# Editing a minibinder against an S33 serine aminopeptidase domain

Target sequence: MILLVSQHSLKMKFSEKYIILKNKNKIFIRSWLPEQKAKKCILIIHGLGEHSGRYEDFGLRLTKKKIGIYSFDLPGHGNSDGRKGHIQKFSEFIDATEQVLIHIRRNNLECQIVLFGHSLGGLIALNFLIDRESREIESAIISSPWIKLAIEVPKYLLNIQRVFKNLFPSFSLNNRINPQDLSKDRKIINEYINDKNVHDRISIKLYSEVVNSIQLVKEKSEKIKIRTLIYHGKNDRLISYHGSEEINKKINNSEINILNNVYHEPHNDIEKDLVFDKIYKFLEIK

Starting binder: MPFDPDDPDLPDGDPPEQLAAIEAEMERVRNSPDGDSPDGRKMYNALLKIYENVKKKYEERERRR

The predicted pose of the binder on its target:
Amino acid sequence: MILLVSQHSLKMKFSEKYIILKNKNKIFIRSWLPEQKAKKCILIIHGLGEHSGRYEDFGLRLTKKKIGIYSFDLPGHGNSDGRKGHIQKFSEFIDATEQVLIHIRRNNLECQIVLFGHSLGGLIALNFLIDRESREIESAIISSPWIKLAIEVPKYLLNIQRVFKNLFPSFSLNNRINPQDLSKDRKIINEYINDKNVHDRISIKLYSEVVNSIQLVKEKSEKIKIRTLIYHGKNDRLISYHGSEEINKKINNSEINILNNVYHEPHNDIEKDLVFDKIYKFLEIK
Amino acid sequence: MPFDPDDPDLPDGDPPEQLAAIEAEMERVRNSPDGDSPDGRKMYNALLKIYENVKKKYEERERRR
Repeated sequence: MILLVSQHSLKMKFSEKYIILKNKNKIFIRSWLPEQKAKKCILIIHGLGEHSGRYEDFGLRLTKKKIGIYSFDLPGHGNSDGRKGHIQKFSEFIDATEQVLIHIRRNNLECQIVLFGHSLGGLIALNFLIDRESREIESAIISSPWIKLAIEVPKYLLNIQRVFKNLFPSFSLNNRINPQDLSKDRKIINEYINDKNVHDRISIKLYSEVVNSIQLVKEKSEKIKIRTLIYHGKNDRLISYHGSEEINKKINNSEINILNNVYHEPHNDIEKDLVFDKIYKFLEIK
Repeated sequence: MPFDPDDPDLPDGDPPEQLAAIEAEMERVRNSPDGDSPDGRKMYNALLKIYENVKKKYEERERRR
């Protein structure tokens, strides 16, 4: 007996499309929507090197709870325009996020919007909430935000970055994301390694902009007034959870979960069911 | 660590001009007052690795033409 009846009972609307930004760049958008109009939608901002397609399980889980999921491929990622792993200004991420939000609003006039960011996307979400008036964002979920690297960059490499950032801003190096550090789930590791839409680049300019954006977040996160959930794997070898603890202290309306035995991608680790339970509780879903 | 000098990509622009700019920075580091310090030697060696890898990728691209 085939699962066609199960498929019908799990019915949801999946969509892939491009939008054209004001700067003429194409941005690739994925959505997972419940059959009935959702009262709440999450916009997912992905991390460095990955893309919106890696959030399919997130989409399937949340649509079962009648929550709509939107995500997009950042500039320089996945099917979106831009040199892989490169941006000229961090505001390009912020502007793309804003224009995707406008697109979501046009399709969901009364839906409450939750902003979700993972890793680089966590840093982008925090910067967005500081820089733009976000009265239309109900709450935020920040996953393993890029605030503090787990391993310090040697001084001589920082000197190379400083010299090259003005001479060769698009010059890119390996981003050193070891797939083994993402999750303990071998299936997730293998899918990452074999994913043609994943890249392993980081430009000198992108790193420089990240450093500046981290400083802004450290200085101004108290401006974030909306409810904020922060979670981070305690065993994250890419991004230190101590950065998340620092930001949690600055955001007045936040709660933090440091997840024992969890690596860089809590939503993809073997503990992911516990992570989704925390998300459901934060969103007040039964 | 976000940087790996052993795996650079070809940057935008002209590879011969970029290789020349990397060589100029290597020369500046060698001639600096701190060129023989541990940090100066590490910086020089990292620049050399970047140079060699960019040159190798450029030469491979030219062979496929």

The target is a serine aminopeptidase S33 domain-containing protein from the Bacteroidota/Chlorobiota group. The site includes a target helix spanning K155 to F164, a loop bearing F168 and F171, and a strand from S172 to N174. The 65-residue binder meets it with an N-terminal loop, a short strand and two helices.

The structures and binding effects here are a model's predictions, presumably sensible but never measured. Each variant is compared with the parent sequence, the best design up to that point. All edits are in the binder, and residues numbered above 65 belong to the target.

## The helical face

What happens with E25R, L47F and V54H together? E25 touches the target's V163, L47 lies against I160 and F164, and V54 meets F171. The variant ranks lower. The model cannot place it reliably, so no single edit can be blamed.

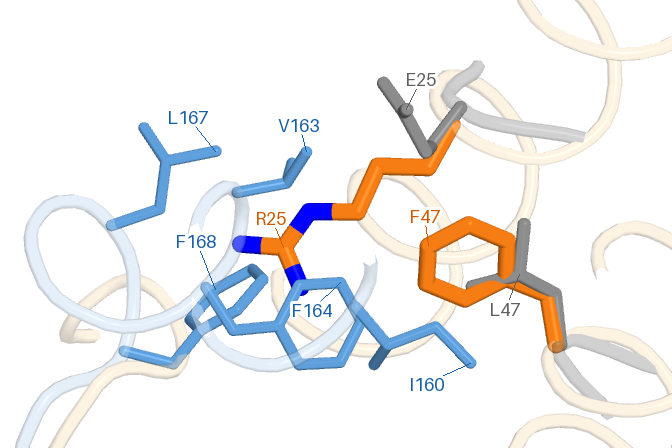
L47F and E25R near the target's I160, V163 and F164, with the variant laid onto the earlier pose, old side chains gray, new ones orange and target residues blue. In every panel, a dashed line is a polar contact in that particular model; the description keeps to bonds found in a majority of the models.

How do A21I and L47A fare? A21 rests on the target's F168, and L47 on I160 and F164. The pair is predicted to be harmful. Again the binding arrangement is uncertain; shortening the leucine may remove useful hydrophobic contact, or the isoleucine may crowd F168.

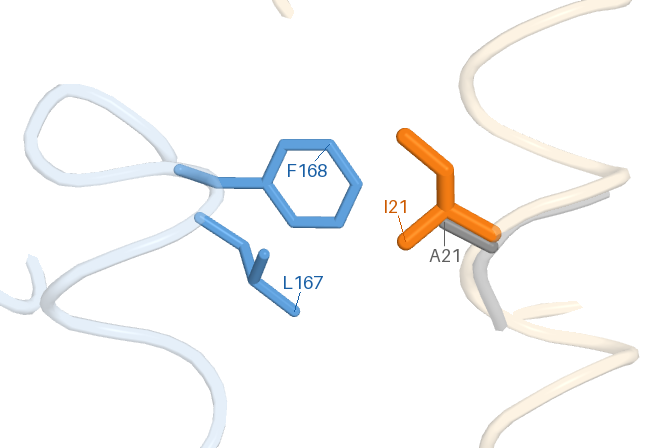
A21I beside the target's L167 and F168.

## The N-terminus and the second helix

What do M1F and P2Y do? M1 contacts the target's V153, P154 and L157, while P2 contacts L149, V153 and Y207. The variant ranks about level, and the parent sequence stays. F1 moves among target residues including W146, I177 and H264, and Y2 hydrogen-bonds to R176. The new contacts may merely compensate for those given up.

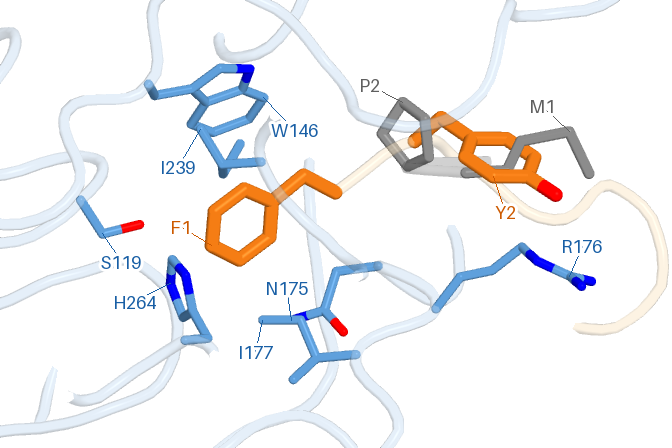
M1F and P2Y near the target's W146, R176, I177 and H264, with the old binder laid onto the new pose.

What about P2L, L10Q and D39A? P2 sits by the target's V153 and Y207, L10 makes a backbone hydrogen bond to R83, and D39 only grazes K155 and Y156. This combination is predicted to bind worse. With no dependable model of the complex, the cause remains open.

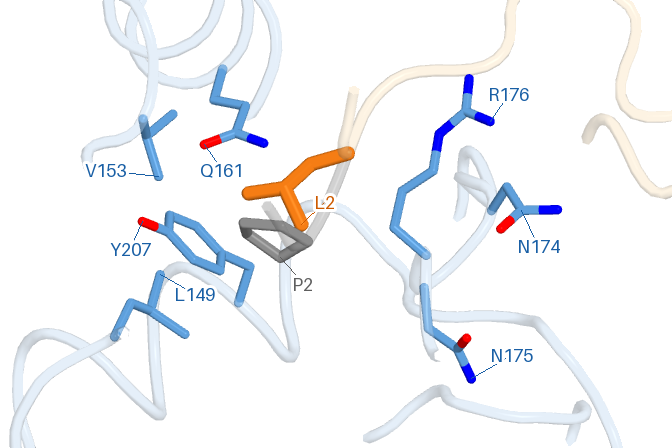
P2L among the target's L149, V153, R176 and Y207.

And if the edits are P2S, D39E and M43Y? P2 and D39 start as before, and M43 touches the target's N159 and I160. This variant ranks higher and becomes the parent sequence. S2 forms a backbone hydrogen bond with N175, E39 reaches K155 and hydrogen-bonds to the Y156 backbone, and Y43 adds contact with Y156. Longer side chains plausibly engage the target helix better, though the edits share the credit.

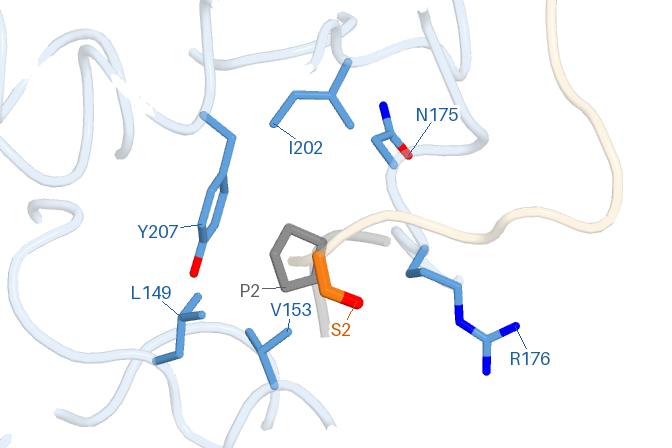
P2S near the target's V153, N175 and R176.

## Around the target's phenylalanines

What follows from P11V and I50F? Both old residues contact the target's F171, and I50 also touches I160. The pair is predicted to be harmless, but is not kept. V11 shifts to R83, F50 trades I160 for F164, and the hydrogen bonds from S2 to N175 and L10 to R83 disappear. Gains and losses may cancel.

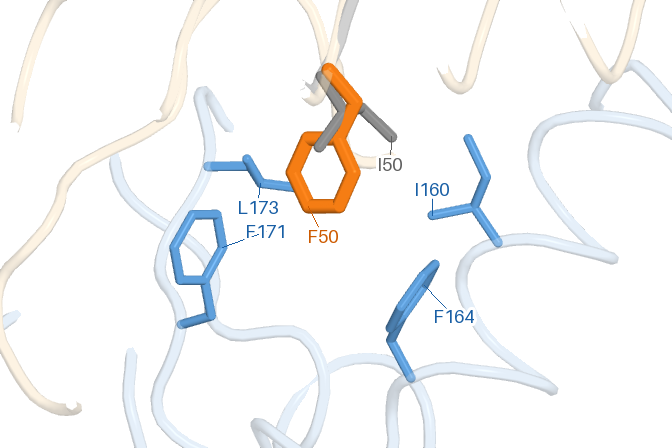
I50F near the target's I160, F164 and F171, with the old binder laid onto the new pose.

How about Q18F with I50L? Q18 touches the target's F168, while I50 lies against I160 and F171. Binding is predicted to improve, and both edits carry forward. L50 keeps the same partners, whereas F18 contacts F164, F168 and F171. An aromatic ring in this hydrophobic cluster is a likely explanation, although Q18F is never tested alone.

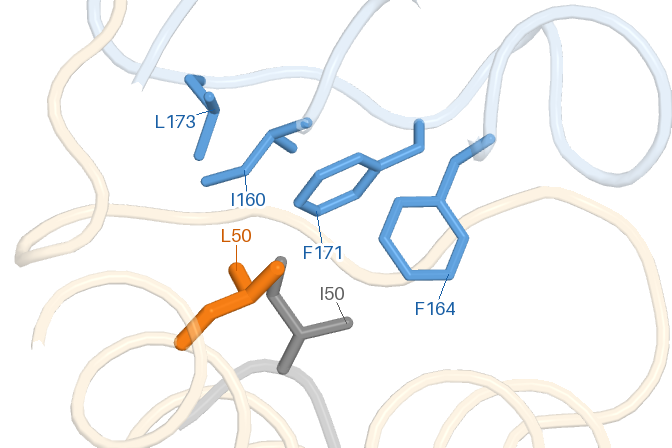
I50L beside the target's I160, F164, F171 and L173.

## Along the target helix

What is the effect of A46I? A46 sits against the target's Y156. The variant ranks lower. I46 finds no additional partner, while the binder loses backbone hydrogen bonds to N174 and N175 and the contact between its P5 and L157. The bulkier, branched side chain may push the binder out of position.

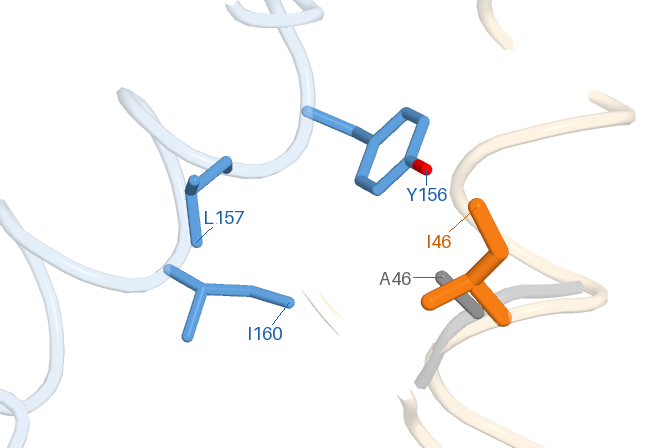
A46I next to the target's Y156, L157 and I160.

Where do Y43F and K55L lead? Y43 contacts the target's Y156, N159 and I160, and K55 has no consistent partner. The variant is predicted to bind far worse. Yet F43 keeps those neighbors, L55 stays uninvolved, and only the binder's P11 loses a contact, with F168. The contacts do not explain so large a drop.

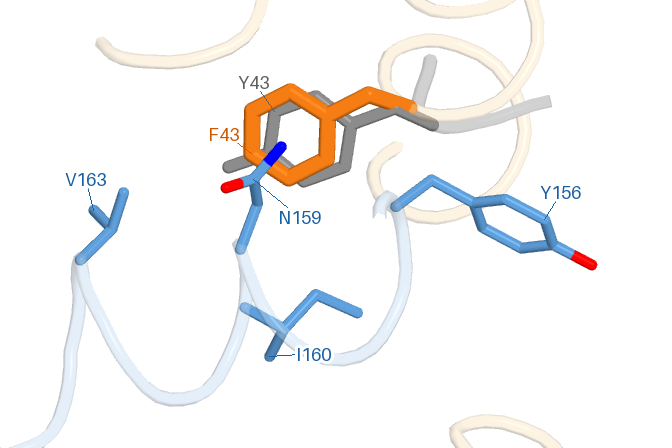
Y43F against the target's Y156, N159, I160 and V163.

What does I22K do? I22 rests against the target's F164. This edit is predicted to be very harmful. The model no longer settles on a trustworthy complex, probably because a charged lysine is costly to bury in this hydrophobic patch.

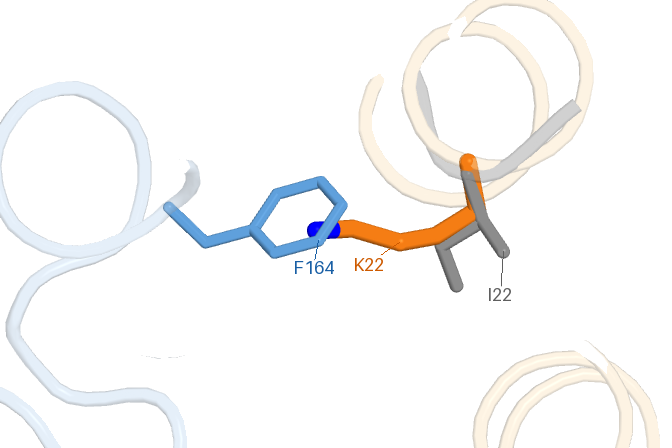
I22K by the target's F164, with the variant laid onto the earlier pose.

How does E25D compare? E25 touches the target's V163. The variant ranks far lower, and its placement is uncertain. The charge is unchanged, so aspartate may be too short to cover V163, or its weaker helix preference may unsettle the binder. Arginine also appeared here in a lower-ranking variant, so length alone may not suffice.

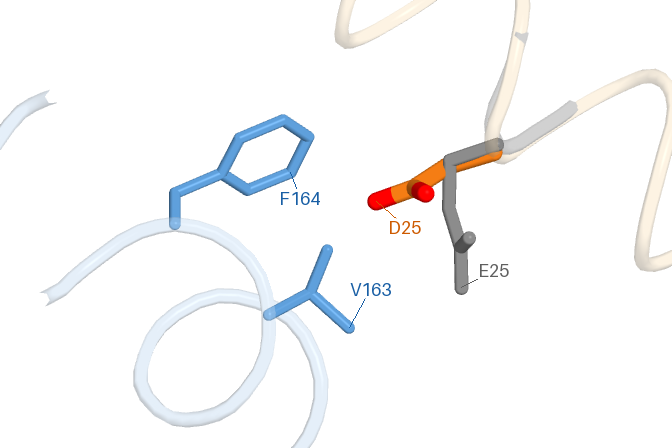
E25D near the target's V163 and F164, with the variant laid onto the earlier pose.

What comes of E39L and K42A? E39 hydrogen-bonds to the backbone of the target's Y156, and K42 leans on that same residue. Predicted binding is worse. L39 touches K155 and Y156, but its side chain cannot hydrogen-bond, and A42 offers Y156 less surface. Either loss could matter.

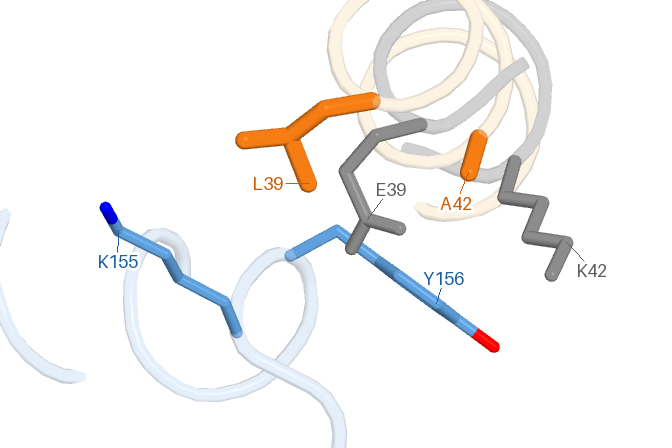
E39L and K42A beside the target's K155 and Y156.

What about P5L with K42I? P5 contacts the target's L157, and K42 contacts Y156. The pair is predicted to be helpful and joins the parent sequence. I42 stays on Y156, while L5 spreads across Y156, L157, I160 and L173. This broader hydrophobic coverage may outweigh the loss of D7's bonds to N174, though neither edit is isolated.

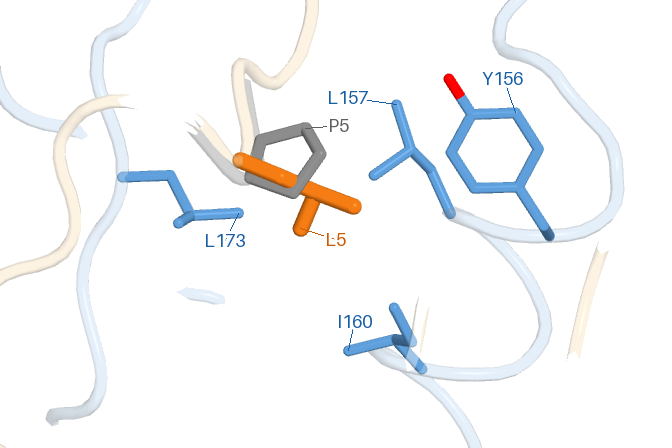
P5L among the target's Y156, L157, I160 and L173.

## The strand and its surroundings

What happens with P8I? P8, in the binder's strand, touches the target's F171. The variant ranks higher and is the new parent sequence. I8 contacts both F171 and L173, and the binder's D7 regains its hydrogen bonds to N174 while losing a backbone bond to R201. Isoleucine suits strands better than proline does, so it probably improves both pairing and packing.

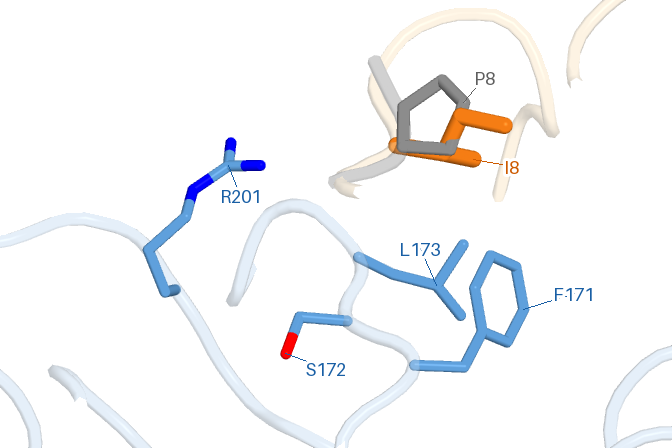
P8I alongside the target's F171, S172, L173 and R201.

How does D4E fare? D4 just brushes the target's L173 and R176. The ranking hardly moves, and the edit is not kept. E4 forms a salt bridge with R176, hydrogen-bonds to Y156 and touches L157. These polar bonds may gain little over the bonds to water they replace.

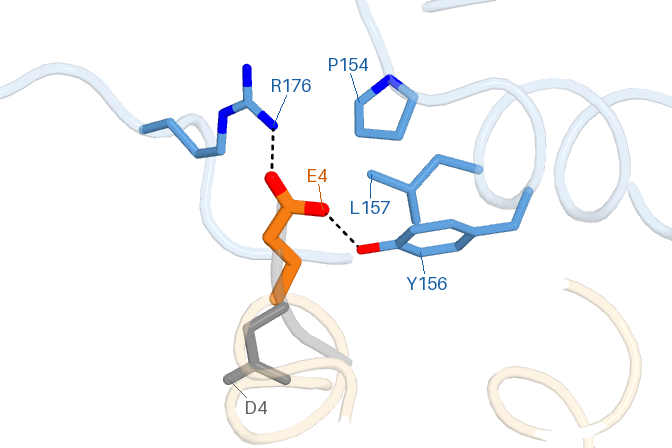
D4E near the target's Y156, L157 and R176.

And A21S, in the first helix? A21 lies against the target's F164 and F168. The edit is predicted to be harmless, and the parent sequence stands. S21 keeps both partners, though the binder's E25 loses touch with F164. Serine is probably small enough to fit where alanine does.

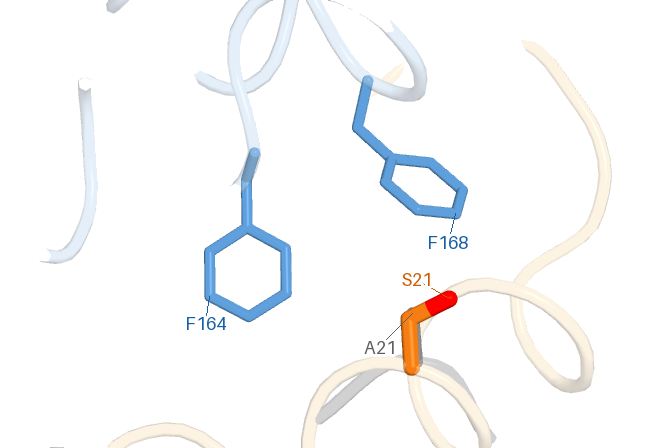
A21S against the target's F164 and F168.

What do D9L and P11R do together? D9 pairs with the backbone of the target's S172 and forms a salt bridge with R201, while P11 rests on F168 and F171. The variant ranks far lower. L9 retains the pairing but loses the salt bridge, R11 leaves the aromatic rings and scarcely reaches R83, and neighboring backbone bonds to R83 and S170 vanish. Removing an acid and adding a base near target arginines probably hurts, though the edits cannot be separated.

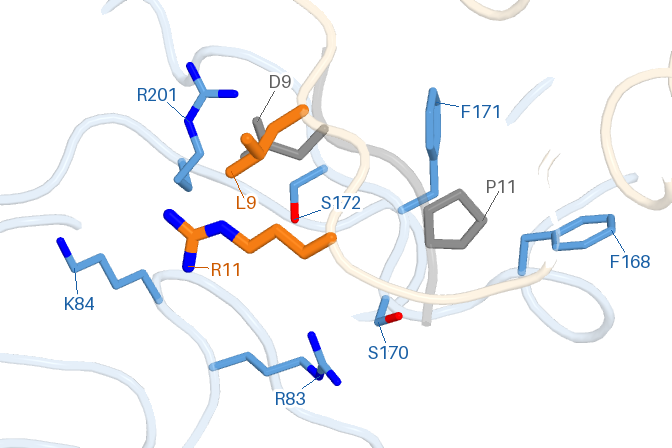
D9L and P11R near the target's R83, F168, F171 and R201.

## The whole interface

The best design carries P2S, P5L, P8I, Q18F, D39E, K42I, M43Y and I50L. It ranks far higher than the starting binder, and its interface is predicted with confidence.

Final binder: MSFDLDDIDLPDGDPPEFLAAIEAEMERVRNSPDGDSPEGRIYYNALLKLYENVKKKYEERERRR

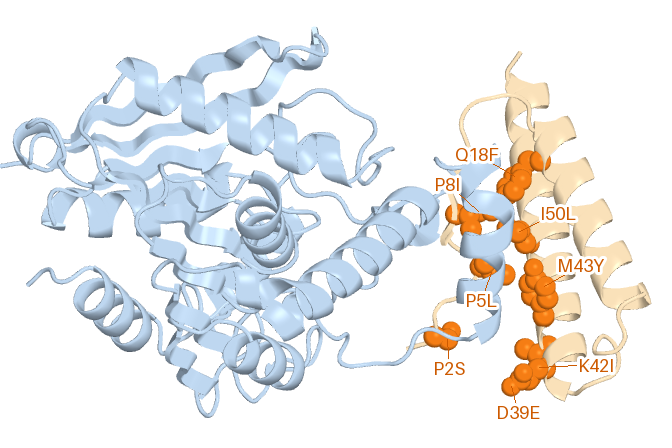
The final complex, with the target pale blue, the binder pale orange and side chains that differ from the start as orange spheres.

The predictions favor hydrophobic coverage of the target's helix and phenylalanines. The binder's L5 covers Y156, L157 and I160, and I8 covers F171 and L173. P11, F18, I22, L47 and L50 gather around the target's F164, F168 and F171. Binder positions 21 and 46 appear to suit small side chains.

Around this core, the predictions favor a binder strand paired with the target's S172 and N174, and acids facing its basic residues: D7 and D9 at R201, D12 at R83, and E39 at K155. Glutamate is preferred at binder position 25, and tyrosine is the safer choice at 43.

They argue against lysine at 22, aspartate at 25, branched bulk at 46, proline at 8, and making the stretch from 9 to 11 more positive and less able to cover the target's aromatic rings.